# A nanobody against E. coli G/U mismatch-specific DNA glycosylase

The target was the G/U mismatch-specific DNA glycosylase of Escherichia coli.

Target sequence: MVEDILAPGLRVVFCGINPGLSSAGTGFPFAHPANRFWKVIYQAGFTDRQLKPQEAQHLLDYRCGVTKLVDRPTVQANEVSKQELHAGGRKLIEKIEDYQPQALAILGKQAYEQGFSQRGAQWGKQTLTIGSTQIWVLPNPSGLSRVSLEKLVEAYRELDQALVVRGR

Starting nanobody, numbered sequentially along the chain: EVQLVESGGGLVQPGGSLTLSCAASGSLSSFNTMAWYRQAPGKKRELVAGINNRGRAAYMDSVKGRFTISRDNAKNSVYLQMNSLRAEDTAVYYCAAYEIITPGEEELYWGQGTLVTVSS

The predicted pose of the binder on its target:
Amino acid sequence: MVEDILAPGLRVVFCGINPGLSSAGTGFPFAHPANRFWKVIYQAGFTDRQLKPQEAQHLLDYRCGVTKLVDRPTVQANEVSKQELHAGGRKLIEKIEDYQPQALAILGKQAYEQGFSQRGAQWGKQTLTIGSTQIWVLPNPSGLSRVSLEKLVEAYRELDQALVVRGR
Amino acid sequence: EVQLVESGGGLVQPGGSLTLSCAASGSLSSFNTMAWYRQAPGKKRELVAGINNRGRAAYMDSVKGRFTISRDNAKNSVYLQMNSLRAEDTAVYYCAAYEIITPGEEELYWGQGTLVTVSS
Repeated sequence: MVEDILAPGLRVVFCGINPGLSSAGTGFPFAHPANRFWKVIYQAGFTDRQLKPQEAQHLLDYRCGVTKLVDRPTVQANEVSKQELHAGGRKLIEKIEDYQPQALAILGKQAYEQGFSQRGAQWGKQTLTIGSTQIWVLPNPSGLSRVSLEKLVEAYRELDQALVVRGR
Repeated sequence: EVQLVESGGGLVQPGGSLTLSCAASGSLSSFNTMAWYRQAPGKKRELVAGINNRGRAAYMDSVKGRFTISRDNAKNSVYLQMNSLRAEDTAVYYCAAYEIITPGEEELYWGQGTLVTVSS
């Protein structure tokens, strides 16, 4: 079971589709060695070093969290049904209303479309919000994705830079 | 103009308890989240506990089961009950408040800090 990493007052909650088998076996999010999530958020500026999956709880020190649309683990995300994604989207909305982060980042365009009943979604900031929480759609960091590391980092960095914190 | 004032710090023996308080000069209802952070010498400031305006609380793993955050909007105060204190809990504890200005933009307010020393 991969537990959510959530707290009130987060800048970003990253939402994957569902756990892969590596994550299900270890209990840590984005645990597959080929998954680029930890490298990407570091290079984008969300963390000041590259965290290992077993260090996932330390995301909270950077005001970042992790959740997922669907709890059921699979070998590949395309095994997750449209019905599961839609139900996951409804549960996710309740969760986000409860924790109220600045932004929710859905890591996959199709997952966003199915989970939130949207069509023709573009990458980046969405017009749909959950209360004051922005929704962003970012590329899936999976090693199976053909998006280059540089483009992943660029997309994630855009989100980091859009979330303004004033004060000290 | 918002001011946060912490109190309740001091010297305590291992295994002991302290209650930290944070009083706000403005209404707590304007803040989406209140939190306690701490900073030990030579370390980065780290989250200890947070609580939002719906009462959802969260804690870092090292303090779960020992610390409790609570919020009293009528008294404009947030509290941190610290039990079973350990030497590694020694730090300056800061109260923080987060106010959402507009989606994607927030203002963060800090108190001046209160020192907690856990020593035999």

All structures and binding effects here were computed, not measured, and may be mistaken.

## CDR3 and the neighboring CDR2

The first mutant was A57T/I100R/G104N. In the starting nanobody, A57 grazed target P8, I100 grazed target S132, and G104 made a backbone hydrogen bond with target V164. The mutant was predicted to bind more avidly and became the parent sequence.

R100 hydrogen-bonded to target S132 and the backbone of target Q100. N104 kept the V164 bond and added bonds to target Q102 and Q134, while T57 stayed peripheral. The new polar contacts probably helped, though no single mutation could be credited.

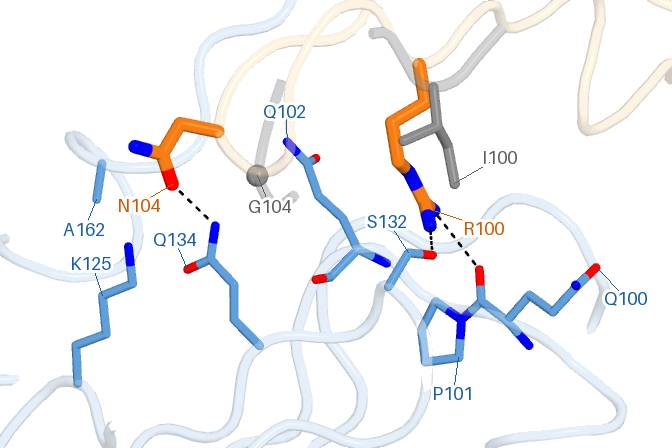
G104N and I100R (old side chains gray, new ones orange) are shown with target Q100, P101, Q102, K125, S132, Q134 and A162 (blue). Throughout, dashed lines are the polar contacts of just the one model drawn; the description keeps to bonds found in a majority of the models.

A58L/E105L changed an alanine resting on target A7 and a glutamate that lay against target V164 and formed a salt bridge with target R166. In the model, the pair seemed unfavorable to binding, and it was dropped. Both leucines packed against the target, but the R166 bridge disappeared, as did one between binder K44 and target D48. Extra hydrophobic surface apparently could not replace those charge pairs.

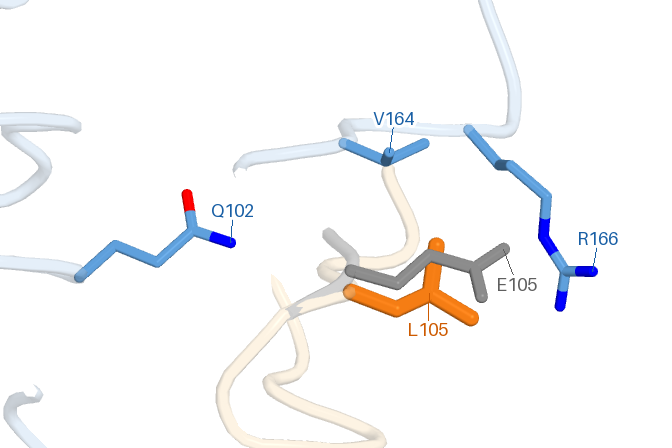
E105L is shown with target Q102, V164 and R166.

Next came N52Y/R56M/R100W. N52 touched target P8 and bonded to the backbone of target D98, R56 lay against target Y99 and formed a salt bridge with D98, and R100 bonded to target Q100 and S132. The result was a far looser predicted binder, so the parent sequence stayed. The mutant could not be placed reliably on the target, leaving no contacts to explain the loss.

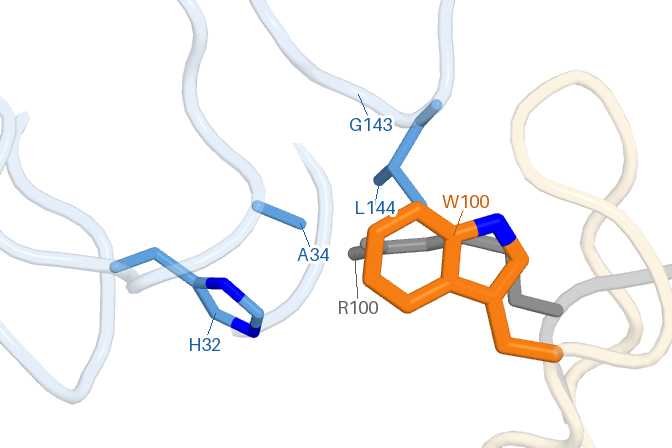
R100W is shown near target H32, A34, G143 and L144, with the old binder overlaid on the new pose.

R56K alone replaced the arginine lying against target D98 and Y99. Its computed effect was to strengthen binding slightly, and it joined the parent sequence. Lysine kept the packing without the salt bridge, suggesting that the bridge was dispensable, although the contacts did not explain the gain.

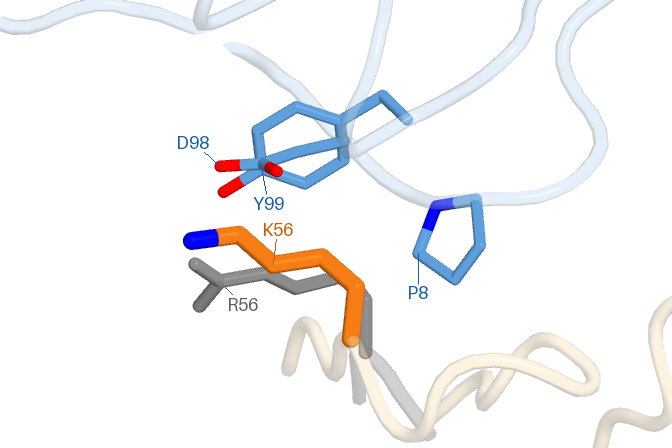
R56K is shown with target P8, D98 and Y99.

I101V shortened a CDR3 residue that had no lasting contact with the target. According to the prediction, it made the nanobody no better or worse at holding on, and it was not kept. Valine made no stable contact either, which probably explained the indifference.

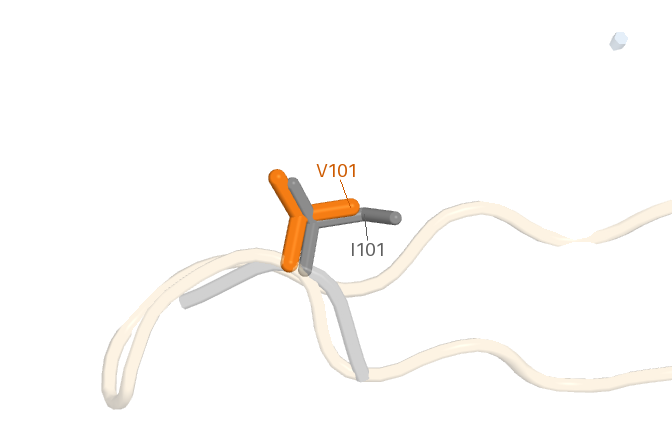
I101V is shown with no target residue close enough to draw.

## Contacts with the target's loops and C-terminal strand

N52H/E106V altered the asparagine beside target P8 and D98, along with a well-connected glutamate. E106 formed a salt bridge with target R63, touched target Q102 and paired its backbone with target V164 and R166. This mutant was expected to bind far less avidly than the parent sequence and was discarded. No dependable binding geometry emerged, so neither mutation could be singled out.

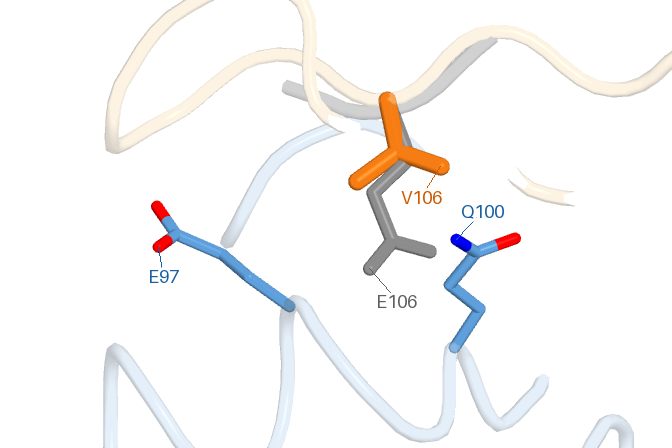
E106V is shown near target E97 and Q100, with the old binder overlaid on the new pose.

L108K put a charge where leucine lay against target V165 and made a backbone bond with target R166. It seemed inconsequential for predicted binding, and leucine stayed. Lysine preserved both contacts and also reached target R168, its long aliphatic stem plausibly standing in for leucine.

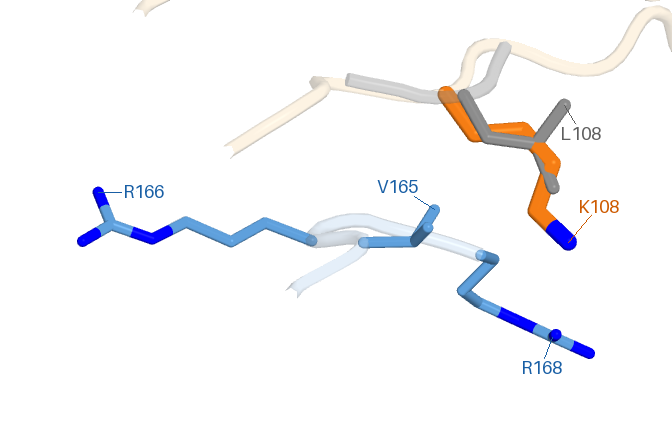
L108K is shown with target V165, R166 and R168.

N52Y/N104F/E106D changed the residues bonded to target D98, Q134 and R63, respectively. The resulting nanobody was modelled as a far looser binder and was set aside, again without a trustworthy pose. Like the two earlier large losses, it had replaced N52 with a bulky ring. That pointed to a need for a small polar side chain beside target P8 and D98, although N52 was never mutated alone.

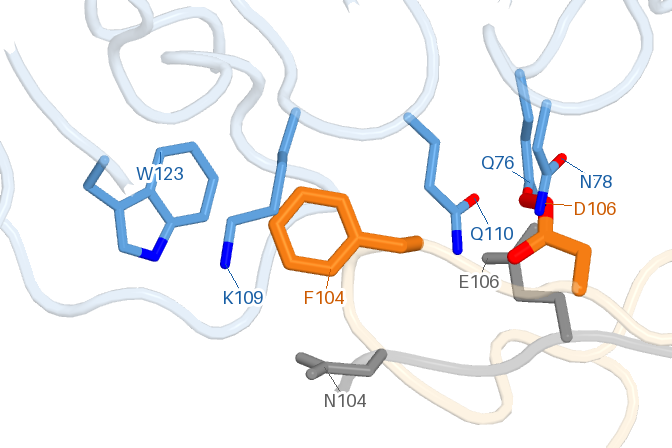
N104F and E106D are shown near target Q76, N78, K109, Q110 and W123, with the old binder overlaid on the new pose.

I51L/R100Y replaced an isoleucine that brushed target P8 and the arginine bonded to target S132 and the backbones of target Q100 and P101. Their predicted effect was to weaken binding, and neither was retained. L51 remained marginal, while Y100 bonded to the backbones of target Q100 and Q102 but lost the P101 and S132 bonds. Binder R45 also came near the like-charged target R168. Either change might have contributed.

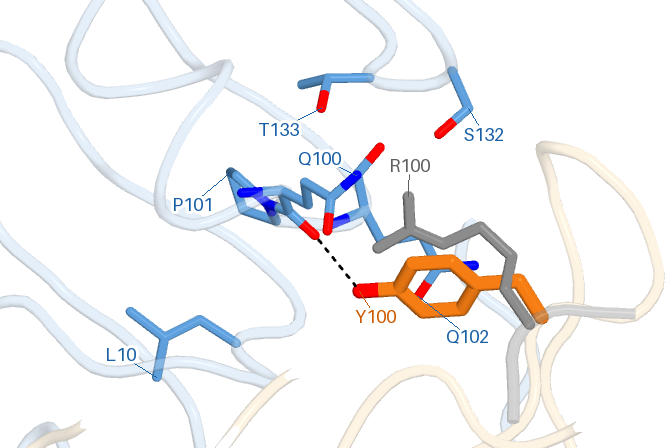
R100Y is shown with target L10, Q100, P101, Q102, S132 and T133.

T57I/E106Q changed a threonine skimming target P8 and Y99 and neutralized the glutamate paired with target R63. By the prediction, the nanobody held the target about as well as before, and the parent sequence was unchanged. I57 made little contact. Q106 hydrogen-bonded to target R63 and kept its backbone pairing, so a negative charge there appeared optional.

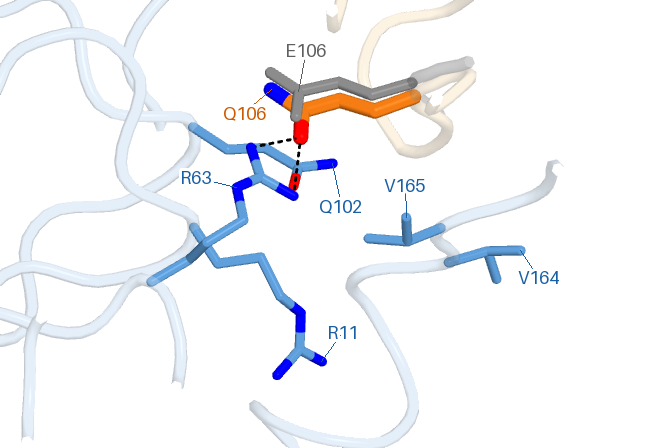
E106Q is shown with target R11, R63, Q102, V164 and V165.

## Along CDR3 and over to CDR1

Y98I replaced a binder tyrosine that leaned on target R63. This mutant was expected to bind more avidly and became the parent sequence. I98 settled against target G9, while binder L108 gained contact with target R63 and binder E107 with target R166. A smaller, branched hydrophobic side chain may have let CDR3 sit more snugly.

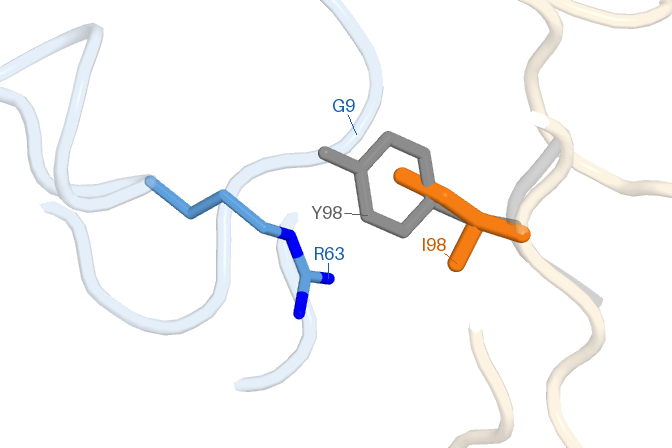
Y98I is shown with target G9 and R63.

R100W/N104S/E106T exchanged side chains bonded to target S132, Q134 and R63, respectively. The combination seemed to matter little for computed binding and was not carried forward. W100 lay across target P101, Q102 and S132, S104 preserved asparagine's hydrogen bonds, and T106 kept only the backbone pairing.

Unlike tyrosine, tryptophan stayed in touch with target P101 and S132, so packing may have substituted for arginine's bonds. Offsetting effects were possible, but this tolerance further implicated binder position 52 in the large losses.

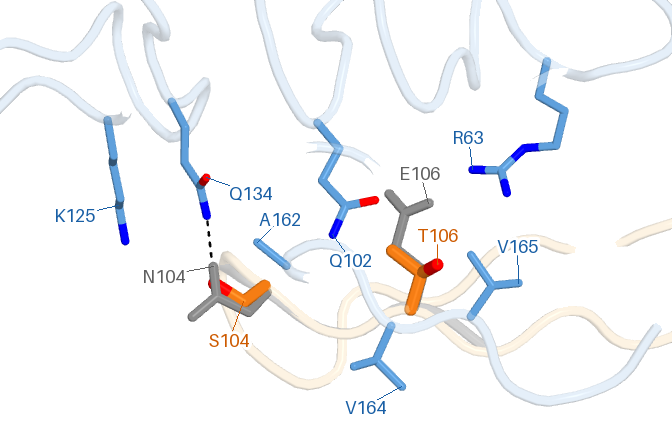
N104S and E106T are shown with target R63, Q102, K125, Q134, A162, V164 and V165.

L108Q replaced a leucine that by then touched target R63 and V165 and made backbone bonds with target R166 and R168. The result was predicted to be about as tight a binder as the parent sequence, which was retained. Glutamine lost the packing and the R168 bond but kept the R166 bond. Together with L108K, this suggested that the backbone mattered more here than the side chain.

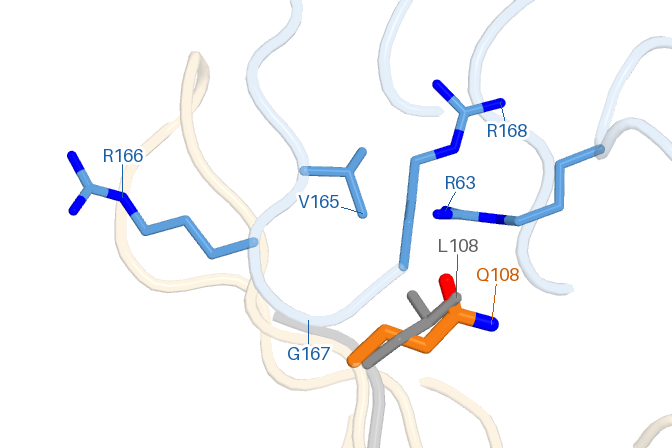
L108Q is shown with target R63, V165, R166, G167 and R168.

S29A/E99R changed one residue in CDR1 and one in CDR3, neither in steady contact with the target. Their modelled effect was to strengthen binding, and both were kept. Neither new residue engaged the target consistently, so contacts did not explain the gain. Altered loop conformation or overall charge could have played a part.

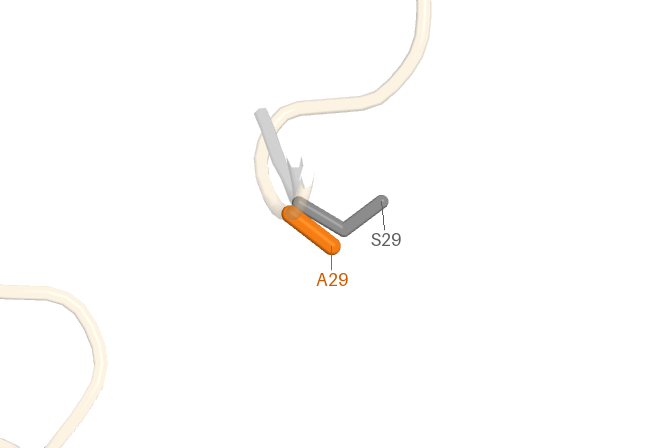
S29A is shown with no target residue close enough to draw.

## The interface as a whole

The best design carried S29A/R56K/A57T/Y98I/E99R/I100R/G104N and was predicted to bind far better than the start, with a confidently modelled interface.

Final sequence: EVQLVESGGGLVQPGGSLTLSCAASGSLASFNTMAWYRQAPGKKRELVAGINNRGKTAYMDSVKGRFTISRDNAKNSVYLQMNSLRAEDTAVYYCAAIRRITPNEEELYWGQGTLVTVSS

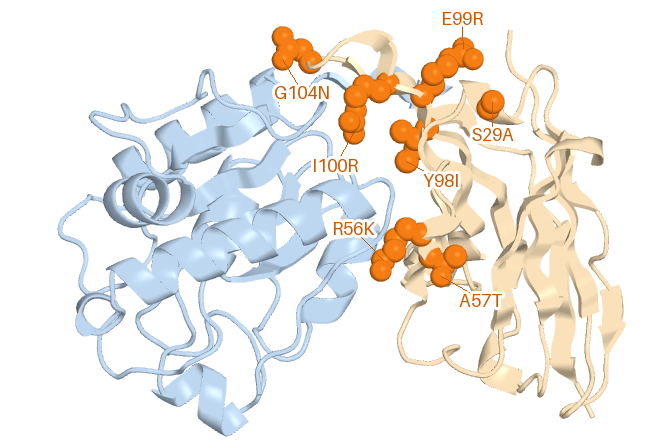
The final complex is shown with the target pale blue, the binder pale orange and side chains that differ from the start as orange spheres.

The predictions favored a CDR3 whose backbone at positions 104, 106 and 108 paired with target V164 and R166. Around that pairing, they favored isoleucine over tyrosine at binder 98, a side chain at 100 that reached target P101 and S132, and a small polar residue at 104 for target Q134. Binder positions 101 and 108 were forgiving, and 106 accepted glutamine or threonine in combination with other mutations.

Elsewhere, the favored design held target P8 with binder T33 and N52, laid K56 against target D98 and Y99, and kept the salt bridges from binder K44 and E105 to target D48 and R166. It also carried A29 and R99, which helped as a pair for unclear reasons. The predictions argued against A58L/E105L and I51L/R100Y, and most strongly against combinations that put a bulky ring in place of binder N52.